# Mutating a minibinder against 3-hydroxyacyl-ACP dehydratase

The target is 3-hydroxyacyl-ACP dehydratase from Geomonas.

Target sequence: MNSIIAKEITASRLGAESDSEGGCRGRYRFDAGFAGFDGHFPGFPILPAIVEIHSVVSLVGAVRQTPQRLVSVQDAKFLNPVRPGQELQVACRPRTVQGKELCDAKLTVGEVTVATMLLELALEESP

Starting binder: EKSFVEEAIELARELAKTIEDKEEQKKQLKKKLKDIGKKNPPDVSYMNPEQQFNLAWDLYEMLQ

Predicted starting complex, target first:
């Protein structure tokens, strides 16, 4: 995902907050002008799943005030499409398994689960 | 027991070991993912083959 898309993802975030359990929640709305819809698909725009993953990574980085990079993905399921104008809700909670910190994320639109994933994140290293 | 995403990433990495040209890597990944997708993976239940390929390639690149 290039830096233009990453900036547009951040611009699409409506809110981000931490919780008392070490997790976080965020909300996004991707309007029809979001560049990620280009060519995806004429007449029926669908949010690319990579944008959903990037939204989780971006949310965790924002809450922690420390940019994150994706190291691995486990158990990812993409169950329902996200369309322009829908509010995507992201809920993350930490999981530590054998020394690895995993982000357990559930993405919803209203009451509908659109995706679930376990992400291994790390601090993004600067050049 | 591996998810579609996990199998797709492993496949993309294996292709990269023997193919240097990225366009050829994409072509072979598309071909092989059609075989995986024919089993109707429930974990990408709404995606057509183009969406499955785009996810696999974009995620492989994000992990590099």

All structures and outcomes here are computed predictions rather than measurements, and real binding may differ.

## P42->G

What happens when a proline in the binder's loop becomes glycine?

The mutation is predicted to be advantageous and is carried forward. Either residue only grazes target L79, but neighbouring binder D43 goes from resting against target K77 to forming a salt bridge with it. Glycine's freer backbone may let the opposite charges line up.

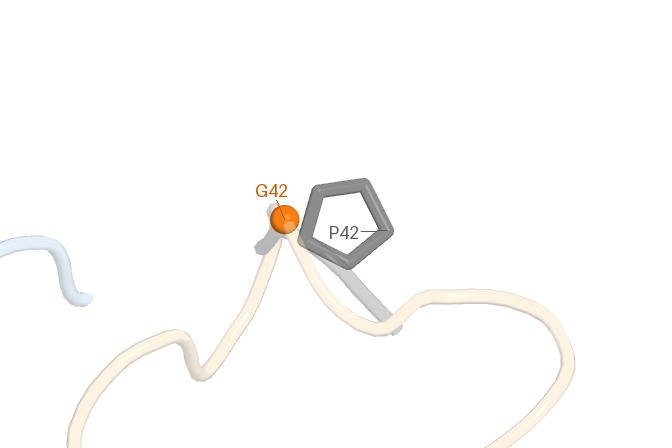
P42->G, with no target residue near enough to draw; close-ups show the old side chain in gray, the new in orange and target residues in blue. In every panel, a dashed line is a polar contact in that particular model; the text follows the consensus of the predictions, so the two can differ.

## Y46->L, M47->L, Q51->L

Can leucine serve at two loop positions and one in helix 3?

The modelled interaction gets much weaker, with no reliable placement of the binder. Previously, binder Y46 lies across target F78, L79, N80 and P81, while M47 meets target F78 and Q51 meets target F41. Leucine may lack the breadth or reach to replace them.

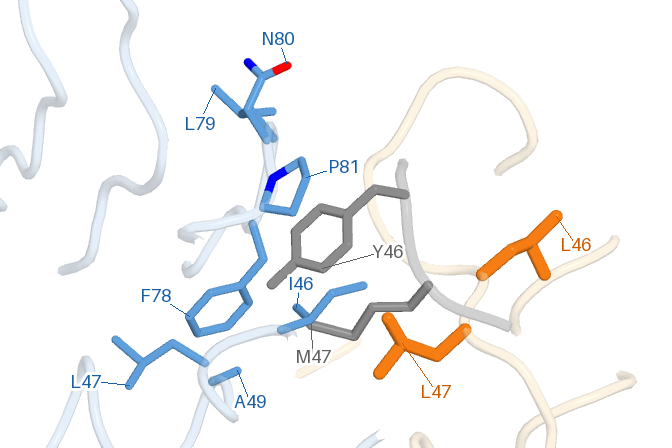
Y46->L and M47->L, overlaid on the earlier pose beside target F78, L79, N80 and P81.

## E6->I, Y46->W, L63->I

How does the binder fare with tryptophan in the loop and isoleucines in helices 1 and 3?

It underperforms badly in silico. Binder I6 adds target V73 and D75 to its Q74 contact, and I63 keeps target L70 and V71. W46 trades target L79 for I46 and hydrogen-bonds to the F78 backbone. However, binder S45 loses its hydrogen bonds to target F78 and L79, and L59 leaves target V73, losses that may outweigh the gains.

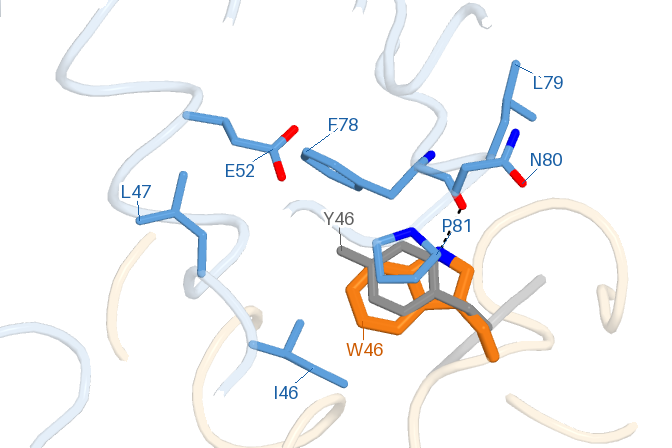
Y46->W among target I46, F78, N80 and P81.

## E6->A, Q51->M, L59->Y

What comes of alanine in helix 1 with methionine and tyrosine in helix 3?

The combination is predicted to be very damaging and yields no dependable pose. In the best design so far, binder E6 touches target Q74, Q51 touches target F41, and L59 sits against target I50, I53 and V73. Tyrosine could be too large and polar for that last, aliphatic patch, though its effect is not isolated.

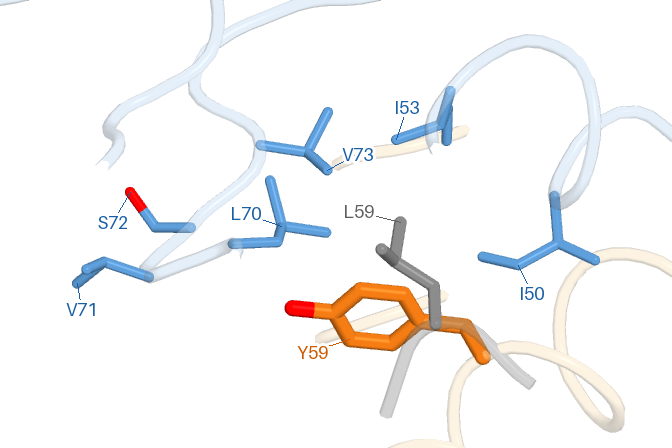
L59->Y near target I50, I53 and V73.

## V5->S, G37->A, V44->I, L55->F

What follows from one mutation in each helix and another in the loop?

The modelled interaction gets stronger, and all four are kept. In helix 3, binder F55 retains leucine's contacts with target A49 and F78 and also reaches I50 and I53, although binder L59 lets go of I53. The ring plausibly fills this hydrophobic surface more fully.

Binder S5 only brushes target V73 and A76, where valine packed, but S3 now meets target D75, and E6 and S45 gain hydrogen bonds to the backbones of target D75 and F78, respectively. Position 37 stays off the interface and 44 still skims target F78. No single mutation can take the credit.

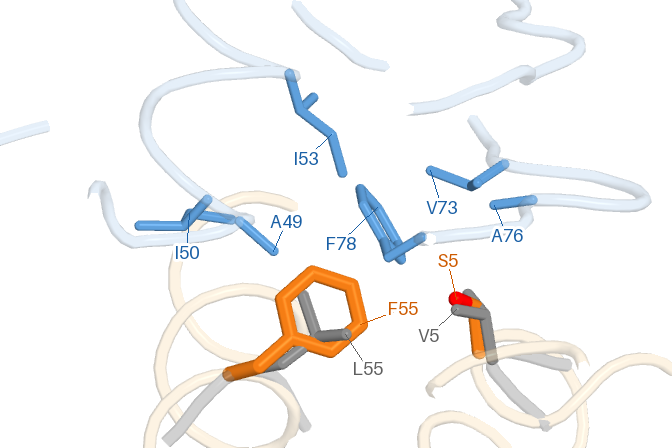
L55->F and V5->S with target A49, I50, I53, V73, A76 and F78.

## E6->Q

Does the negative charge at this helix 1 position matter?

Removing it is predicted to be tolerated, with no clear gain, so E6 stays. Glutamine still lies against target Q74 and hydrogen-bonds to that residue's backbone instead of D75's. Binder S45 loses two hydrogen bonds to the target backbone but gains packing on L79, so the shifts may roughly cancel.

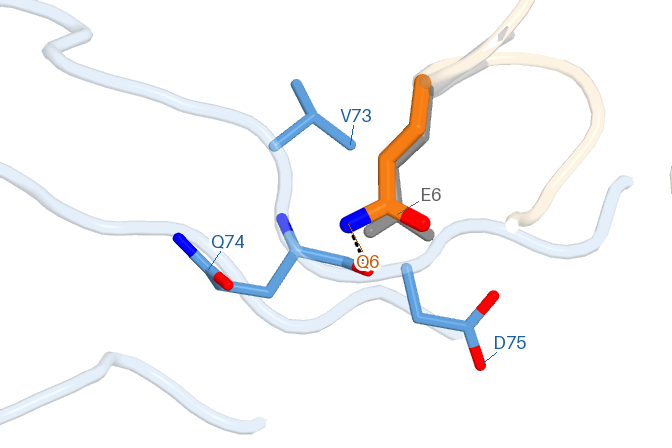
E6->Q beside target V73, Q74 and D75.

## D58->F, L59->M, M62->Y

What do two aromatic rings and a methionine do in helix 3?

They are predicted to diminish binding sharply. The original residues all touch target I50, with binder L59 also reaching target V73 and M62 reaching target I53, H54 and L70. In the variant the binder shifts, and none of the replacements holds a consistent contact. The rings may be too bulky for the helix to settle as before.

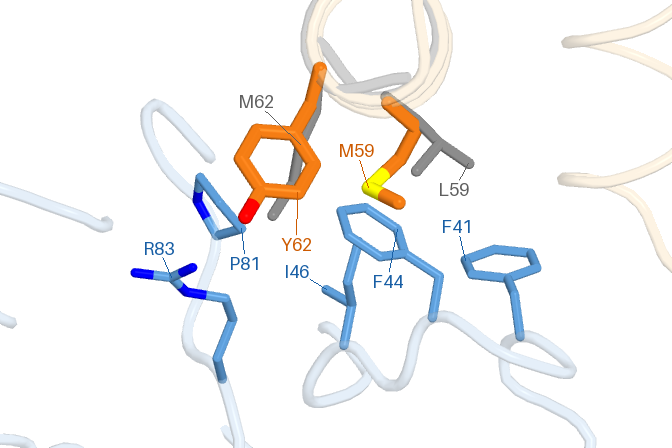
M62->Y and L59->M, with the old binder overlaid on the new pose, near target F41, F44, I46, P81 and R83.

## G42->V

Can valine take the place of the loop glycine?

This single mutation is predicted to be highly damaging, leaving the binder's placement uncertain. Glycine hardly touches target L79, so direct contacts do not explain it. Since proline and glycine both support a modelled complex, the loop may need a turn that beta-branched valine adopts poorly.

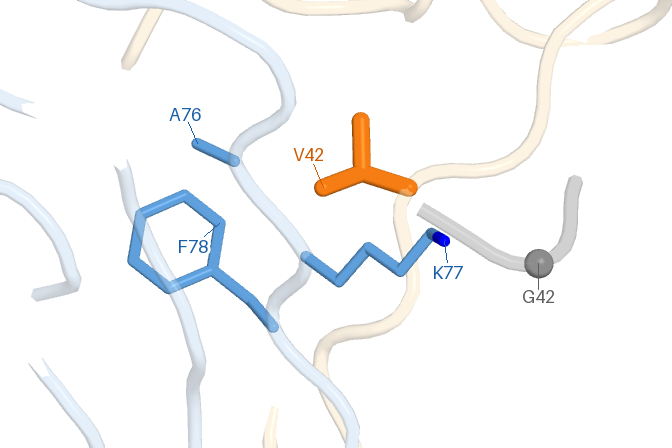
G42->V, overlaid on the earlier pose near target A76, K77 and F78.

## D43->E, Y46->R, M62->K

How do long, charged side chains suit the loop and helix 3?

The variant falls far below the best design so far in silico, without a trustworthy pose. Binder D43 normally pairs its backbone with target F78, which glutamate could also do. Likelier problems are the charges replacing Y46, over target F78 and P81, and M62, amid target I50, I53 and L70.

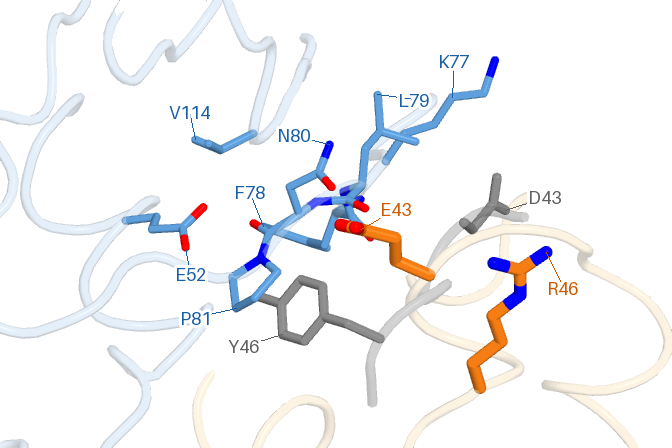
Y46->R and D43->E, overlaid on the earlier pose by target E52, K77, F78 and P81.

## E6->D, D43->M, Y46->F

What if helix 1 has a shorter acid while the loop sheds a charge and a hydroxyl?

The modelled interaction becomes far weaker, and no convincing complex emerges. Aspartate may not reach the target D75 backbone as binder E6 does, methionine offers no charge to complement target K77, and phenylalanine removes a polar tip from the ring lying along target F78 to P81. Their effects cannot be separated.

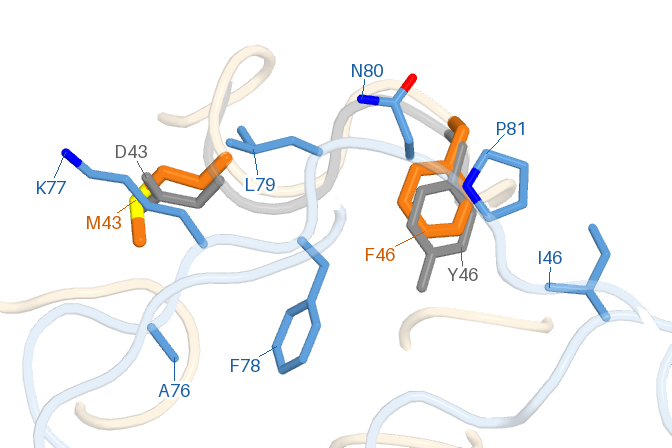
Y46->F and D43->M with target K77, F78, N80 and P81.

## D43->L, S45->L, D58->K, L59->M

What is the effect of two loop leucines plus lysine and methionine in helix 3?

Predicted binding drops steeply, and the new contacts cannot be read reliably. Binder D43 and S45 ordinarily hydrogen-bond to target F78, while D58 and L59 rest on target I50. Disturbing both anchoring regions, with a charge reversal in one, may be too much at once.

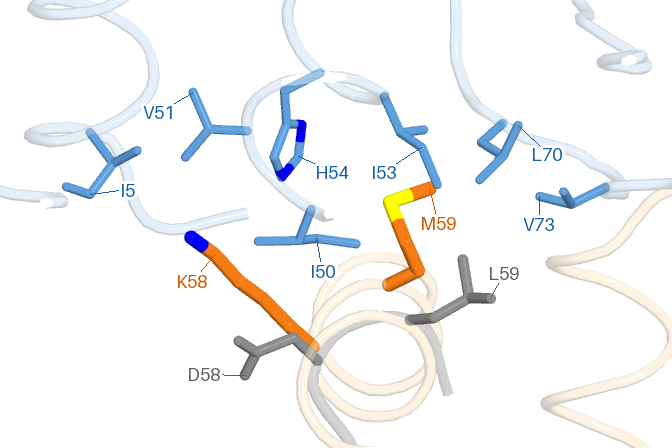
L59->M and D58->K, overlaid on the earlier pose near target I50, I53, H54 and V73.

## F55->N

Can a small amide stand in for this helix 3 ring?

The mutation is predicted to be severely damaging, and the binder finds no well-defined position. Binder F55 spans target A49, I50, I53 and F78, all nonpolar. Asparagine would cover less of them and is costly to bury without hydrogen-bond partners, which suggests that this position needs hydrophobic bulk.

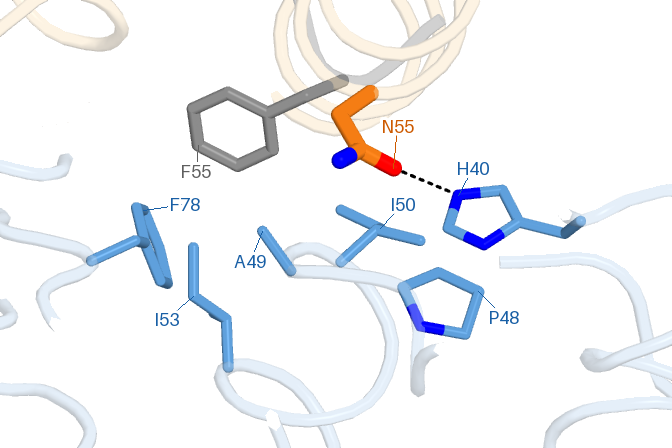
F55->N facing target A49, I50, I53 and F78.

## S45->I

What happens when the loop serine becomes isoleucine?

The mutation is tolerated in silico, about level with the best design so far, and is not adopted. The backbone-to-backbone hydrogen bond with target F78 survives. Serine's additional bonds to the target F78 and L79 backbones disappear, but isoleucine packs against L79, perhaps in compensation.

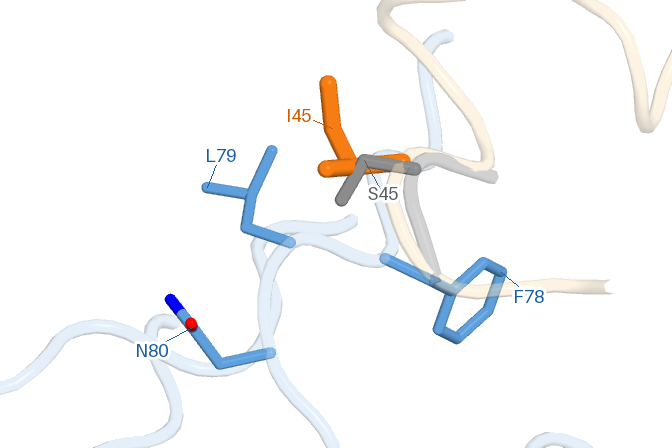
S45->I beside target F78, L79 and N80.

## S3->N, Y46->I, D58->W

How do asparagine near the N-terminus, isoleucine in the loop and tryptophan in helix 3 perform together?

They underperform by a wide margin in silico, leaving the pose unresolved. Beforehand, binder S3 meets target D75, Y46 covers target F78 to P81, and D58 meets target I50. Losing the flat ring or crowding the helix could each be responsible.

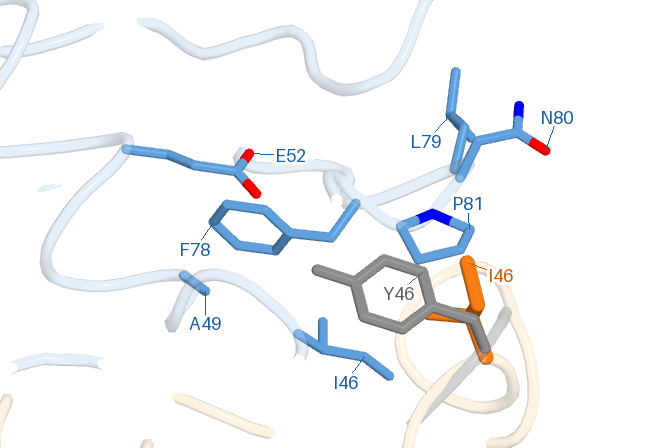
Y46->I near target F78, L79, N80 and P81.

## S5->Y, Q51->Y, F55->L, M62->L

What results from two tyrosines and two leucines across helices 1 and 3?

The modelled interaction weakens greatly, with no credible docking. Tyrosines add bulk where binder S5 skims target V73 and Q51 meets target F41. Leucines may reach less of the target I50 and I53 patch than F55 and M62 do. Earlier designs dock with L55, so that reversal alone may not explain the result.

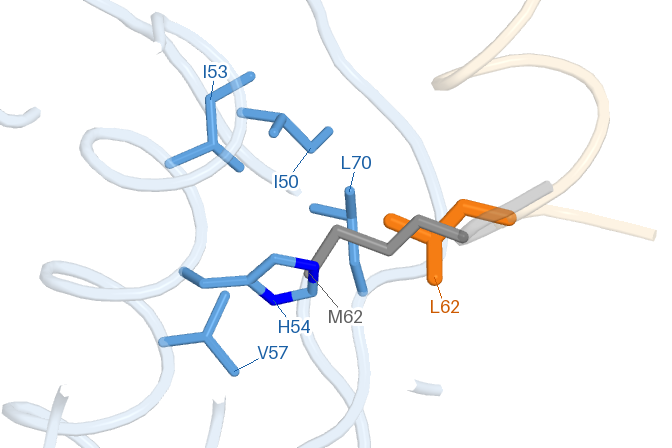
M62->L among target I50, I53, H54 and L70.

## E1->Q, I9->V, S45->T

What do conservative mutations at the N-terminus, in helix 1 and in the loop add up to?

They are predicted to boost binding, and all three are carried forward. Binder T45 keeps serine's hydrogen bonds to target F78 and L79 and also packs against L79, as isoleucine does. Having both a hydroxyl and a methyl is a plausible advantage. Positions 1 and 9 make no lasting target contact before or after, but could contribute indirectly.

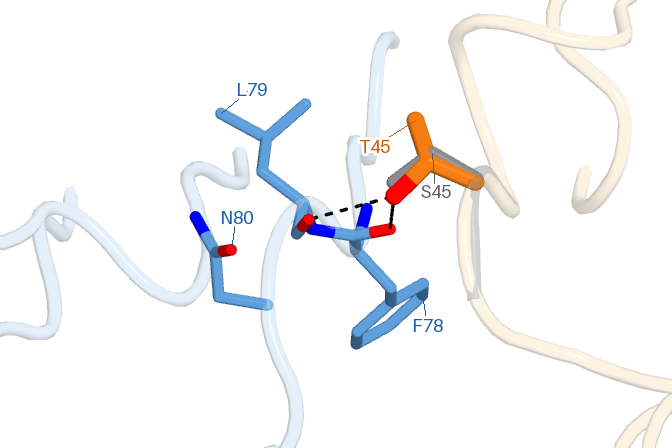
S45->T next to target F78, L79 and N80.

## Y46->F, N48->Q, E50->D, F55->R

How does the binder respond to three modest mutations around the loop and an arginine in helix 3?

The set is predicted to be very damaging, and no reliable arrangement appears. Binder N48 and E50 only brush target F41, and F46 retains the ring used against target F78 to P81. The main suspect, though unproven, is R55, which would bring charge to nonpolar target A49, I50, I53 and F78.

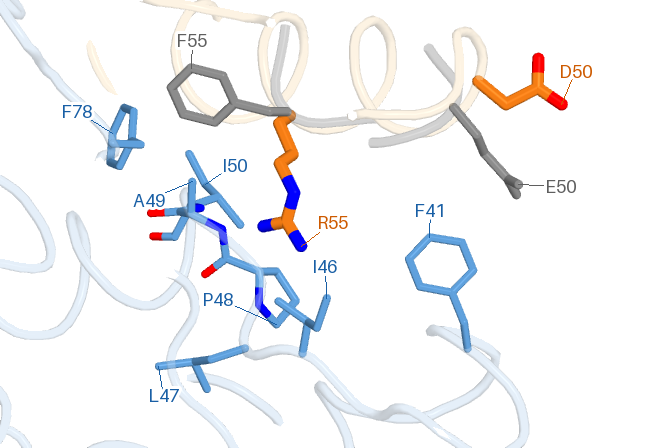
F55->R and E50->D, overlaid on the earlier pose near target F41, A49, I50 and F78.

## S3->M, S5->V, E6->N, T45->L

What if the start of the binder is remodelled alongside a loop leucine?

The variant underperforms in silico, though less drastically than the previous one. Binder M3 adds target K77 to its D75 contact, and V5 packs against target V73 and A76. N6 hydrogen-bonds to the target V73 backbone, giving up Q74 and D75, while L45 loses threonine's additional hydrogen bonds. The extra packing apparently does not repay these losses.

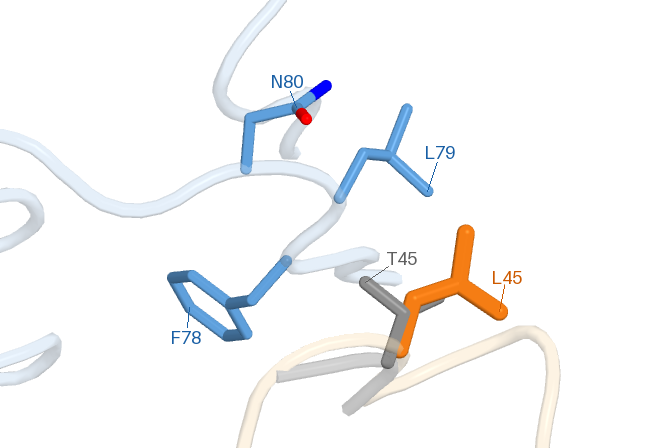
T45->L alongside target F78, L79 and N80.

## S3->K, D43->E, M62->F

How do larger side chains fare near the N-terminus, in the loop and in helix 3?

They are predicted to diminish binding greatly. Binder K3 still touches target D75, and F62 exchanges target I53 for V57. E43 keeps its backbone bond to target F78 but loses the salt bridge with K77, and binder T45 drops a hydrogen bond to F78. These modest changes only partly explain so large a decline.

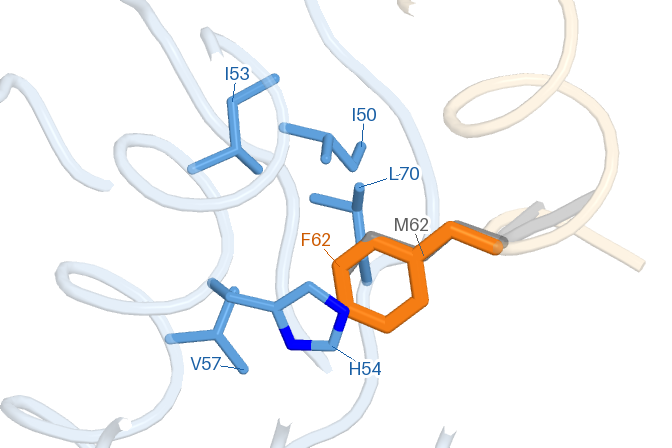
M62->F among target I50, I53, H54, V57 and L70.

## What does this target want from a binder?

The best design overall carries E1->Q, V5->S, I9->V, G37->A, P42->G, V44->I, S45->T and L55->F. It far outperforms the start in silico, and its interface is modelled with confidence.

Final binder: QKSFSEEAVELARELAKTIEDKEEQKKQLKKKLKDIAKKNPGDITYMNPEQQFNFAWDLYEMLQ

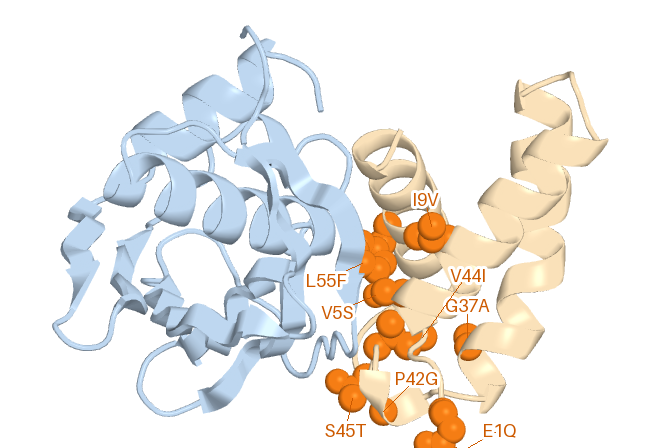
The final complex, with the target pale blue, the binder pale orange and side chains that differ from the start as orange spheres.

The predictions favor a loop that pairs its backbone with target F78 through binder positions 43 and 45. Glycine suits position 42, aspartate at 43 can form a salt bridge with target K77, and threonine at 45 combines hydrogen bonding with packing, although isoleucine does about as well as serine. Binder Y46 and M47 cover target F78. Every variant replacing Y46 fares much worse, but always with other mutations present.

They also favor a hydrophobic face on helix 3: phenylalanine at 55, with aliphatic L59, flexible M62 and L63 covering the patch around target I50, I53 and L70. Polar residues fit at the edges, where binder S3 and E6 meet target D75, Q51 meets target F41 and D58 meets target I50. The charge at position 6 appears dispensable.

The clearest things to avoid, each tested alone, are valine at 42 and asparagine at 55. Combined mutations argue more tentatively against positive charges on the hydrophobic face and aromatic rings at 58, 59 or 62.